# An antibody Fv against a bacterial PilZ domain-containing protein

The starting design was an antibody Fv, a paired heavy and light variable domain, set against a bacterial PilZ domain-containing protein.

Target sequence, possibly a single domain of the protein: MTQEKRKHRRFEMELPVTLRAHGKLIPAATLDISLGGICLLTDLQHEIKNGPVEVVVDLNSDLRDVSLKGKVLRSQNSIEKKVAIEFNAPSSGLKNLKTFLSRK

Starting Fv: VH: QVQLVQSGAEMKKPGSSVKVSCKASGGLFAVNEYDWVRQAPGQGLEWMGGITPITGITKYAEKFQGRLTITADRATNTAYMELSSLRFEDTAIYYCARRSLIGRKGGALDYWGQGTLVTVSS VL: DIVMTQSPLSLPVTPGEPASISCRSNQSVLHSNGINYLNWYLQRPGQSPQVLIYFASYRAPGVPDRFSGSGSGTDFTLKISRVEAEDVGVYYCMQTLQVPFTFGPGTKVDIK

This is the structural model for those sequences.
């Protein structure tokens, strides 16, 4: 995959995430985040299928439980479970993310 | 570098309760599991339970169900255990340990606190 | 409950020589994802336990390469290729496949 095809700047940071998929709560941490999507490390014991998901991220102490809806684009099946998610609509969570990232 | 620092030693009477704290620094507190493992004098290690702070999900060994409560405070990066109805056989060193859920070390207790001695005597 | 056993329970060693510790479980600790949820710890005298090996065979950061883990399913081995004086302590295996997580009884390694 190449960064030159991305529409949005990616910020490398480690933020806490709850991934909500198929009635399960899956803890995860960000590898990077942008206005267009997010790359996560997740728990190896949970199978994560392609398709719709909700990402609940804590951006900082004042912006917790920020909900971002999207879809899983790919999930690596390795000892380090990497999951790529594309955000798929404007929302209040995405507005909060935009404000947060603009201060970077 | 993750560090886990526990509260100090406790002297308790049978029938009372003890609450032990475990403050984490370094790393990402909310997305790991914080487990409690005890070791009676001269004995091996016994897993008691754990919590994943971001989800609030707890796990308990059945033998402690009803007496053990594990909580976490994400504002202070601190996990707690409270063991009630203490008995003489609860005399042990109580360790908190981080169980990595994410990435390469999933499932291992990769960082341990210094231990908290709880002595139950009359 | 998954019961973990270890052999031997006491292992006197001569520095410079190899050592081997066995861990067995009464149920498989191999997950359907292909990973053995079996870890090894060392508790040196007067210290907290420290992780040596995770997922049966992966050394934790900072652990010397004289330590190696192997095995799958129900039978696992920790090997020390050349024992050093600092390797004295109690070695525990632990399964984290299912609750309650359980430790083996420990293998006490001492210098002869």
């Amino acid at each position: 995959m190449t960064q030159e095809k991305r529409k949005h700047r990616r910020f490398e940071m480690e933020l806490p995430v709850t991934l909500r998929a198929h009635g399960k709560l899956i803890p995860a941490a960000t590898l990077d985040i942008s206005l267009g999507g997010i790359c996560l490390l997740t728990d190896l014991q949970h199978e994560i299928k392609n398709g719709p998901v909700e990402v609940v991220v804590d951006l900082n102490s004042d912006l917790r439980d920020v909900s971002l809806k999207g879809k899983v684009l790919r999930s690596q099946n390795s000892i380090e479970k990497k999951v790529a998610i594309e955000f798929n609509a404007p929302s209040s969570g995405l507005k909060n993310l935009k404000t947060f990232l603009s201060r970077k | 570098q993750v560090q886990l620092v526990q509260s100090g030693a406790e002297m308790k009477k049978p029938g009372s309760s003890v609450k032990v704290s475990c403050k984490a620094s370094g790393g990402l507190f909310a997305v790991n599991e914080y487990d409690w493992v005890r070791q009676a004098p001269g004995q091996g290690l016994e897993w008691m339970g754990g919590i994943t702070p971001i989800t609030g999900i707890t796990k308990y060994a059945e033998k402690f169900q009803g007496r053990l409560t594990i909580t976490a405070d994400r504002a202070t990066n601190t996990a707690y255990m409270e063991l009630s109805s203490l008995r003489f056989e609860d005399t042990a060193i109580y360790y908190c340990a981080r169980r990595s859920l994410i990435g390469r070390k999933g499932g291992a207790l990769d960082y341990w606190g210094q231990g908290t001695l709880v002595t139950v005597s009359s | 409950d998954i019961v973990m056993t270890q052999s031997p329970l006491s292992l006197p060693v001569t520095p410079g020589e190899p050592a081997s510790i066995s861990c067995r479980s009464n149920q498989s600790v191999l997950h359907s994802n292909g990973i053995n949820y079996l870890n090894w710890y060392l508790q040196r005298p007067g210290q907290s336990p420290q992780v040596l090996i995770y997922f049966a065979s992966y050394r934790a950061p900072g652990v010397p390469d004289r330590f190696s883990g192997s095995g799958s399913g129900t039978d696992f081995t920790l090997k020390i290729s050349r024992v050093e004086a600092e390797d004295v302590g109690v070695y525990y295996c632990m399964q984290t496949l299912q609750v309650p997580f359980t430790f083996g009884p420990g293998t006490k390694v001492d210098i002869k």

Residues are numbered sequentially along each chain. All structures and binding effects described here are model predictions, and experiments might show otherwise.

The heavy chain lay across the target's strands. In CDR-H1, L28 rested on target E14 and V31 on target P16. In CDR-H2, T52 met target P27, and I54 covered target P16, V17 and P27. I102 of CDR-H3 sat against target A28, L41 and T42. Heavy-chain R74, in the framework, formed a salt bridge with target D58, close to the like charge of target R64.

The light chain took the neighboring loops. H31 and Y37 flanked target Q45, N33 hydrogen-bonded to the backbone of target L44, F55 lay against target L44 and I79, and Y58 also met that I79.

Each candidate was made from, and compared with, the best design so far, called the parent.

## Heavy-chain L28→W + L101→K

Heavy-chain L28 had rested on target E14, while L101, in CDR-H3, only grazed target P27, T42 and D43. With both mutations adopted, the Fv was predicted to bind much more loosely.

The tryptophan lay against target E14 and A29 and hydrogen-bonded to the E14 backbone. The lysine formed a salt bridge with target D43, and heavy-chain R104 gained one with target E80. These added contacts do not explain the loss, though burying polar groups can cost more than pairing them returns. The parent was kept.

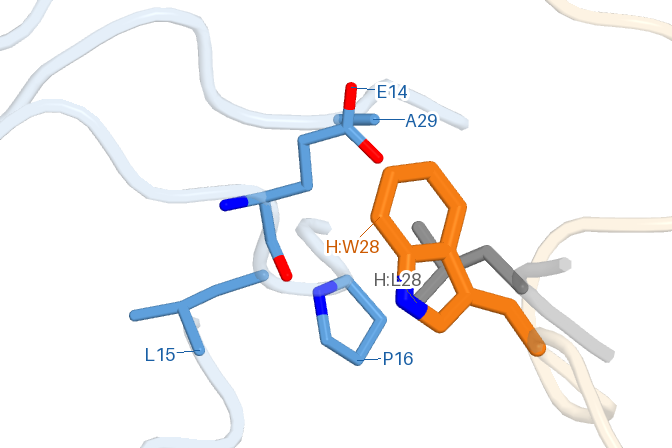
Heavy-chain L28→W near target E14, L15, P16 and A29, with the old side chain gray, the new one orange and target residues blue. Each close-up shows one of several predicted models, with close polar atoms joined by dashes; the text counts only contacts that most of the models share.

## Heavy-chain T52→I

Heavy-chain T52, in CDR-H2, had leaned on target P27. The T52→I mutation was predicted to enhance affinity.

Isoleucine met the same proline. It keeps threonine's β-branched shape but replaces the hydroxyl with hydrocarbon, which probably suited a nonpolar ring that has no hydrogen bond to offer. This candidate became the parent.

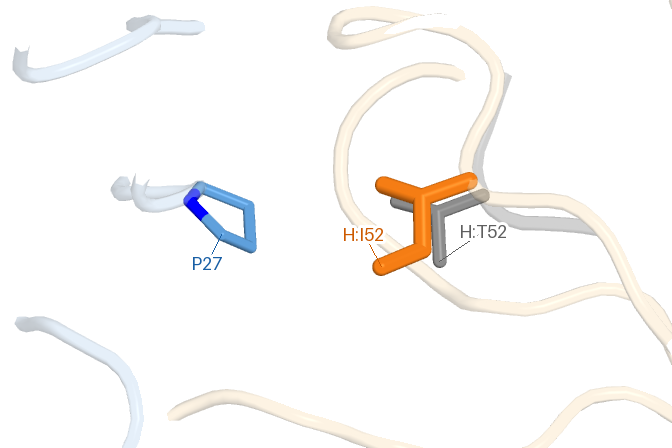
Heavy-chain T52→I beside target P27.

## Heavy-chain L28→I + V31→W + R104→K, light-chain L97→M

In the parent, heavy-chain L28 touched target E14 and P16, V31 touched P16, and R104 lay against target I79 and E80. Light-chain L97, in CDR-L3, brushed target Q45. The variant was expected to bind far worse.

It could not be placed reliably on the target, so its contacts were unknown. Tryptophan may have been too large for the valine's site, but the mutations could not be judged separately. None was retained.

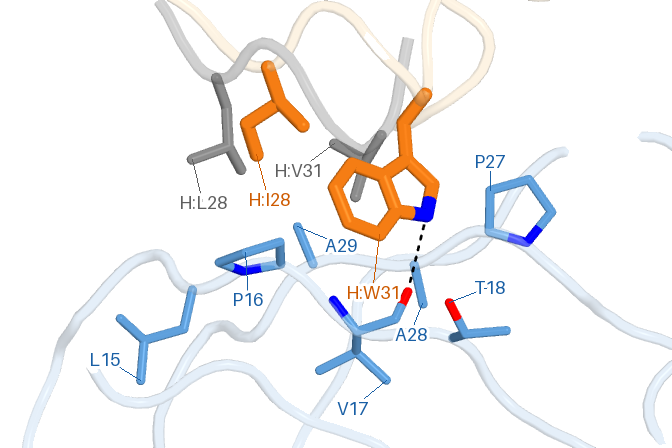
Heavy-chain V31→W and L28→I with target residues including L15, P16, V17 and P27.

## Heavy-chain V31→I

Heavy-chain V31 had sat on target P16. With isoleucine in its place, the Fv was predicted to bind about as before.

The longer side chain kept P16 and also reached target A28 and A29. There was evidently room for another carbon, but the wider contact brought no clear benefit, and valine stayed.

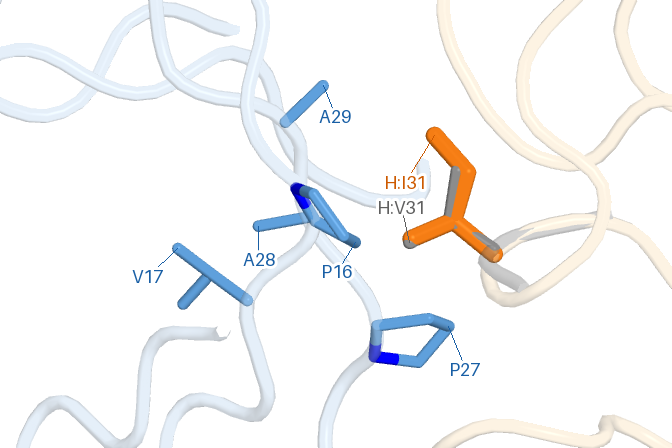
Heavy-chain V31→I with target P16, V17, P27, A28 and A29.

## Heavy-chain G103→L, light-chain I35→V

Heavy-chain G103, in CDR-H3, had skimmed target L41, T42, L44 and I79. Light-chain I35, in CDR-L1, had rested on target L44. Together the mutations were predicted to reduce affinity.

The leucine found no lasting partner and the shorter valine only grazed L44, although heavy-chain I102 gained contact with target A29. Adding a hydrophobic side chain that buried no target surface while trimming one that did may have been a poor exchange. The parent stood.

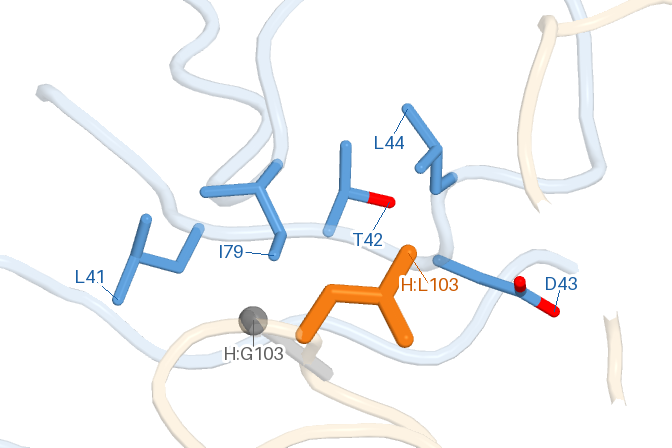
Heavy-chain G103→L near target L41, T42, D43, L44 and I79.

## Heavy-chain I52→M + I102→L

Heavy-chain I52 had covered target P27, and I102 had fitted against target A28, L41 and T42. The variant was expected to bind worse.

Both replacements kept those partners, but heavy-chain T55 lost its contact with target L25. Each mutation removed a β-branch, so poorer shape matching or extra flexibility may have been responsible. Both isoleucines were kept.

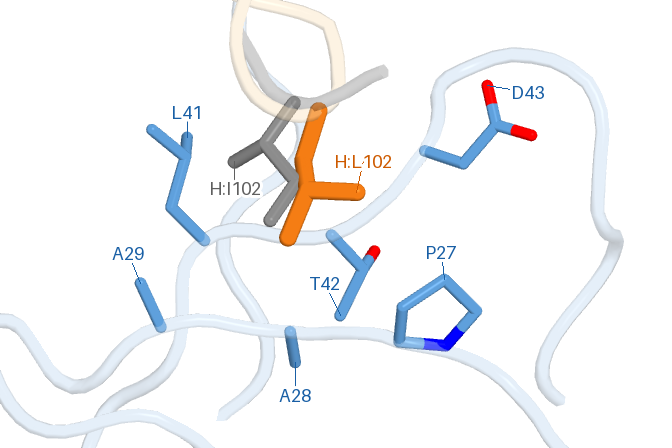
Heavy-chain I102→L among target residues including A28, L41 and T42.

## Light-chain L97→H

Light-chain L97 had made only glancing contact with target Q45. Once histidine was introduced, modelled binding remained much the same.

The histidine was just as marginal, suggesting that this position lay too far out for its polarity to matter much. The mutation was not carried forward.

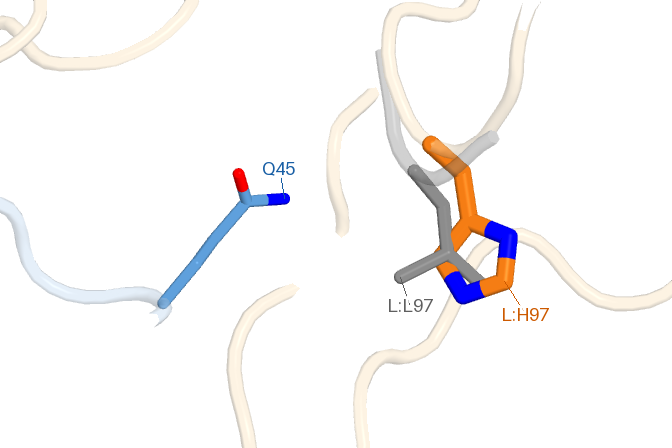
Light-chain L97→H near target Q45.

## Heavy-chain I102→V, light-chain N33→D

Heavy-chain I102 had met target A28, L41 and T42, while light-chain N33, in CDR-L1, hydrogen-bonded to the backbone of target L44. The pair was predicted to reduce affinity sharply.

No dependable binding arrangement emerged. Valine offers less surface for packing, while aspartate lacks asparagine's side-chain hydrogen-bond donor and would bring negative charge toward the loop holding target D43. Either could have been costly, and the parent was retained.

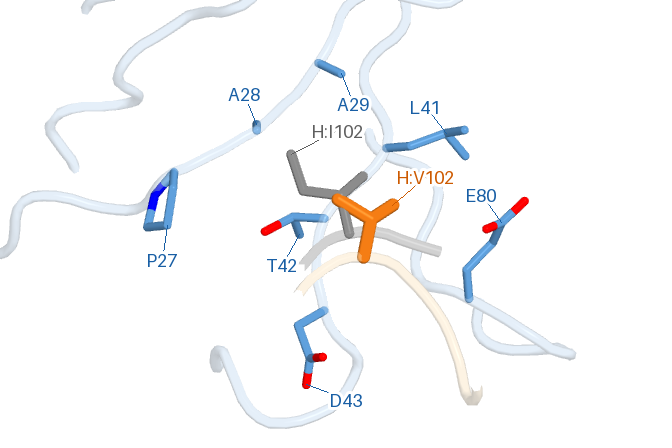
Heavy-chain I102→V with target residues including A28, L41, T42 and D43.

## Light-chain T96→N

Light-chain T96, in CDR-L3, had scarcely reached target Q45. The T96→N variant was expected to bind about equally well.

Asparagine did no more than brush the same residue. Exchanging small polar side chains at the rim probably changed little, and threonine remained.

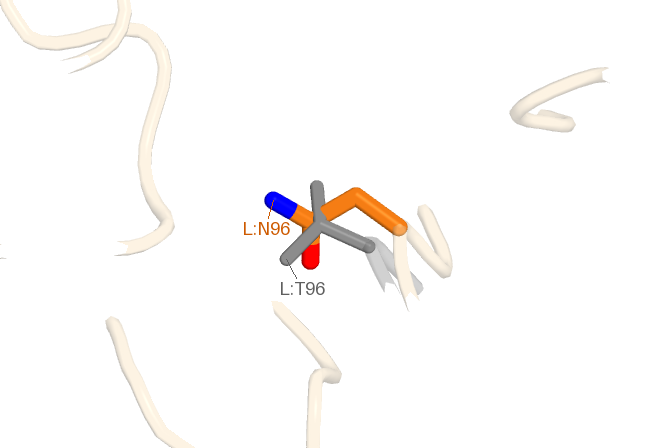
Light-chain T96→N, with no target residue close enough to be drawn.

## Heavy-chain L28→F + V31→R + I54→M, light-chain F55→R

Heavy-chain L28 had touched target E14 and P16, V31 had touched P16, and I54 had covered P16 and V17. Light-chain F55, in CDR-L2, had lain against target L44 and I79. With all these mutations, the Fv was predicted to bind much more loosely.

Its position on the target was left uncertain. Every binder residue packed on target P16 had changed, and arginines had replaced hydrophobic residues at two nonpolar patches. That plausibly disrupted the fit, though no single cause was isolated. The candidate was dropped.

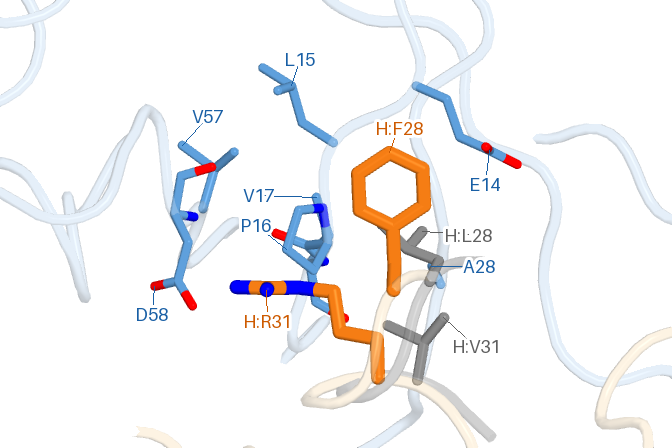
Heavy-chain V31→R and L28→F, laid onto the parent's pose, near target E14, L15, P16 and V17.

## Heavy-chain N32→H + S100→T + G103→R, light-chain I35→L

Heavy-chain N32, in CDR-H1, and S100, in CDR-H3, had no persistent target contacts. Heavy-chain G103 had skimmed target L41, T42, L44 and I79, and light-chain I35 had rested on L44. The combination was predicted to enhance affinity.

The arginine formed salt bridges with target E14 and E80 and lay along L41. The new histidine and threonine still had no steady partners. Light-chain L35 only grazed target L44, and light-chain F55 lost its packing on L44 and I79.

Arginine offered the most visible explanation: unlike the leucine tried there earlier, it paired a hydrocarbon stem with a charge complementary to the glutamates. Its contribution was not isolated, however. All four mutations entered the new parent.

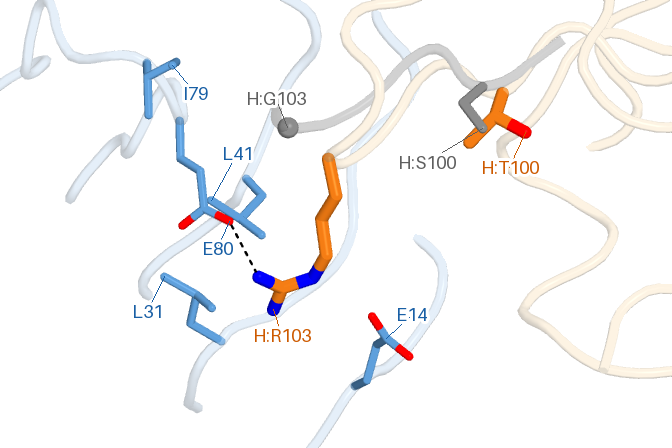
Heavy-chain G103→R and S100→T with target E14, L31, L41, I79 and E80.

## Heavy-chain A30→G

Heavy-chain A30, in CDR-H1, had lightly touched target P16. The glycine variant was expected to bind about as well as the parent.

Removing the methyl group ended that contact, which had apparently contributed little. Alanine was kept.

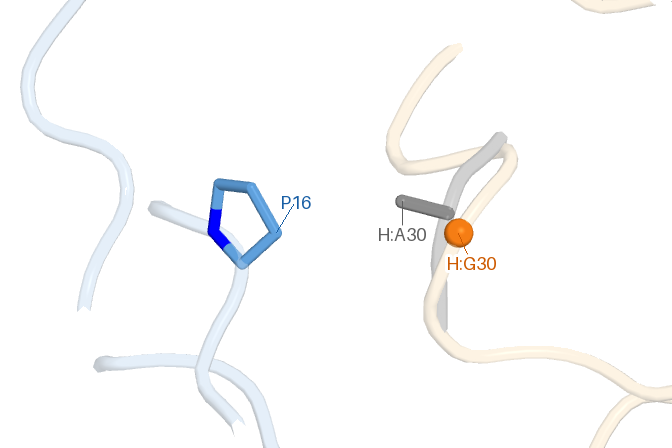
Heavy-chain A30→G near target P16.

## Heavy-chain V31→F, light-chain T96→H

Heavy-chain V31 had sat on target P16, and light-chain T96 had brushed target Q45. With both replaced, predicted binding became far weaker.

The Fv had no well-defined placement. Suspicion fell mainly on phenylalanine, because position 96 was peripheral and large residues at heavy-chain 31 had accompanied this result before. Still, histidine at 96 was never tested alone. The parent was unchanged.

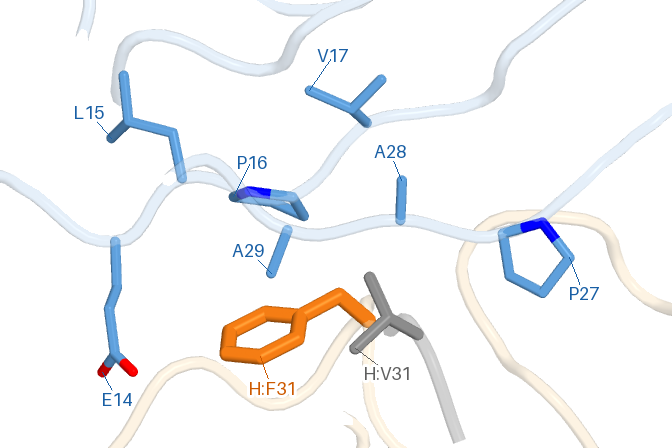
Heavy-chain V31→F with target residues including P16, V17, P27 and A28.

## Heavy-chain A108→N + L109→I

Neither heavy-chain A108 nor L109, late in CDR-H3, had steadily touched the target. The pair of mutations was predicted to enhance affinity.

The replacements made no lasting contact either, but the interface shifted. Heavy-chain R104 settled on target L41, heavy-chain K105 made a backbone hydrogen bond to target E80, and light-chain F55 regained target L44. Heavy-chain R103 gave up both L41 and its salt bridge to E80. The benefit was probably indirect, through the way CDR-H3 was presented. This candidate became the parent.

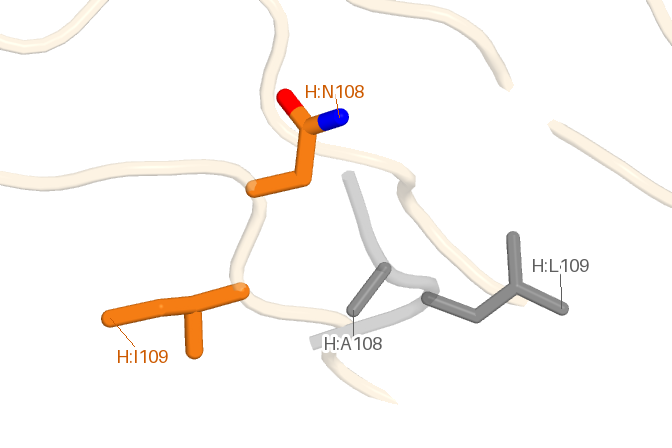
Heavy-chain A108→N and L109→I, with the previous binder laid onto the new pose and no target residue close enough to be drawn.

## Heavy-chain L28→V + L101→Y + R104→K + G107→F

Heavy-chain L28 had rested on target E14 and R104 on target L41. Heavy-chain L101 had grazed target P27 and the stretch from T42 to L44, while G107 had no steady partner. The variant was expected to bind far worse.

Valine met target P16 instead of E14, tyrosine lay against target L41, T42 and D43, and lysine made a backbone hydrogen bond to target E80. Phenylalanine found no partner. Meanwhile, light-chain N33 lost its hydrogen bond to target L44, and light-chain F55 lost L44 and I79. A bulkier CDR-H3 may have displaced the light chain. None of the mutations was kept.

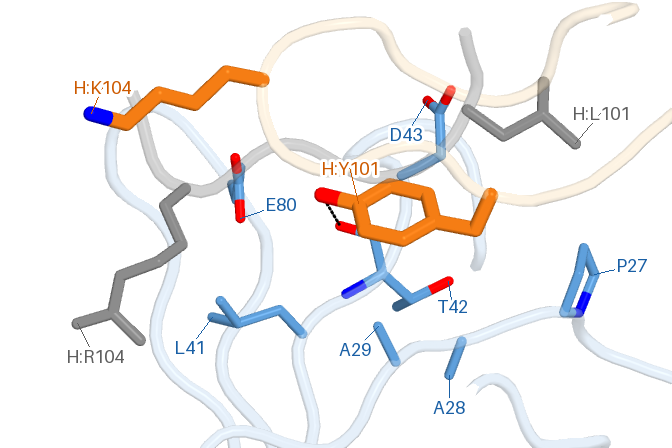
Heavy-chain L101→Y and R104→K with target residues including L41, T42, D43 and E80.

## Heavy-chain T55→I

Heavy-chain T55, in CDR-H2, had touched target L25 and P27. With isoleucine there, the Fv was predicted to bind much more loosely.

The new side chain kept only L25. Backbone hydrogen bonds from heavy-chain I54 to target T18 and from heavy-chain K105 to target E80 also disappeared. The substitution that had helped at position 52 thus did harm here, perhaps because threonine's smaller size or its hydroxyl let the loop seat closely against the strand. Threonine stayed.

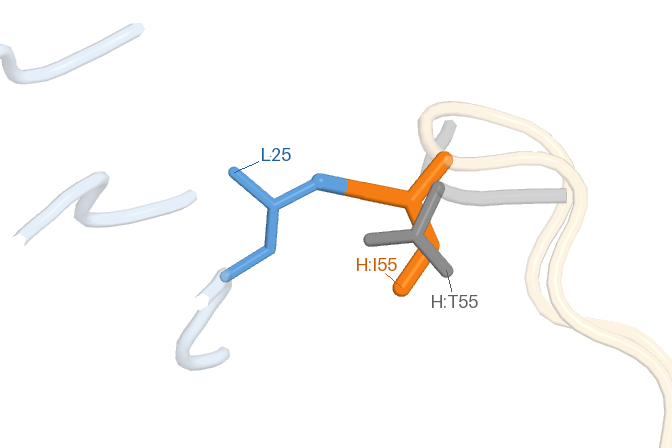
Heavy-chain T55→I beside target L25, with the parent laid onto the new pose.

## Heavy-chain L28→K + G106→D

Heavy-chain L28 had rested on target E14, and G106, in CDR-H3, had skimmed target I79. The pair was predicted to reduce affinity greatly.

Despite its opposite charge, lysine hardly reached E14. Aspartate made no steady contact, and light-chain F55 lost target I79. Lost leucine packing, reduced loop flexibility or an acid near target E80 could each have contributed. The parent was kept.

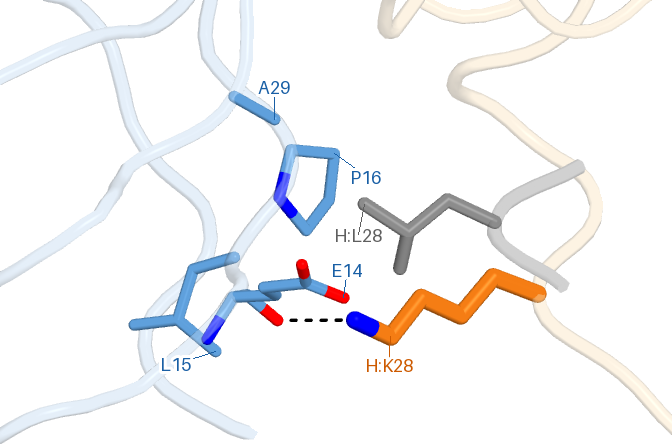
Heavy-chain L28→K near target E14, L15, P16 and A29.

## The final design

The best design overall was the parent produced by A108→N + L109→I. It carried heavy-chain N32→H + T52→I + S100→T + G103→R + A108→N + L109→I and light-chain I35→L. It was predicted to bind far better than the starting Fv, with a confidently modelled interface.

Final Fv: VH: QVQLVQSGAEMKKPGSSVKVSCKASGGLFAVHEYDWVRQAPGQGLEWMGGIIPITGITKYAEKFQGRLTITADRATNTAYMELSSLRFEDTAIYYCARRTLIRRKGGNIDYWGQGTLVTVSS VL: DIVMTQSPLSLPVTPGEPASISCRSNQSVLHSNGLNYLNWYLQRPGQSPQVLIYFASYRAPGVPDRFSGSGSGTDFTLKISRVEAEDVGVYYCMQTLQVPFTFGPGTKVDIK

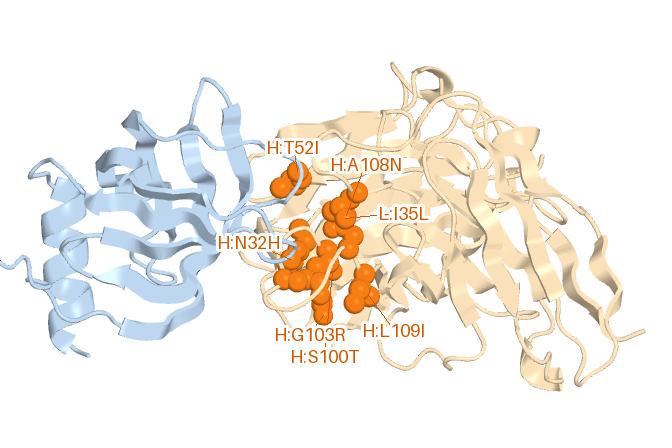
The whole final complex, with the target pale blue, the binder pale orange and side chains that differ from the start shown as orange spheres.

## What this target wants from a binder

The predictions favored closely fitted side chains over the strands bearing target E14, P16, V17, L25 and P27. That meant heavy-chain L28, valine or isoleucine at 31, isoleucines at 52 and 54, and threonine at 55, with the I54 backbone bonded to target T18. Single mutations gave the firmest support for I52 and T55. Every candidate that replaced L28 fared far worse, though always alongside other mutations.

Against target A28, L41 and T42, they favored isoleucine at heavy-chain 102. Nearby, the final design used heavy-chain R104 to pack on target L41 and K105 for a backbone hydrogen bond to target E80. Arginine at 103 arrived with an improvement, but was not among the final design's main contacts. Heavy-chain R74 supplied positive charge for target D58 and D65.

On the target's loops, the favored arrangement kept light-chain H31 and Y37 around Q45, the N33 amide at the L44 backbone, and aromatic F55 over L44 and I79. Modest changes at heavy-chain 30 and light-chain 96 and 97 mattered little.

The predictions argued against isoleucine at heavy-chain 55 and, less directly, against large residues at heavy-chain 31, aspartate at light-chain 33 and arginine at light-chain 55. Additional contacts alone were no guarantee of better predicted binding, whereas preserving the fit and adjusting the residues that support CDR-H3 was rewarded.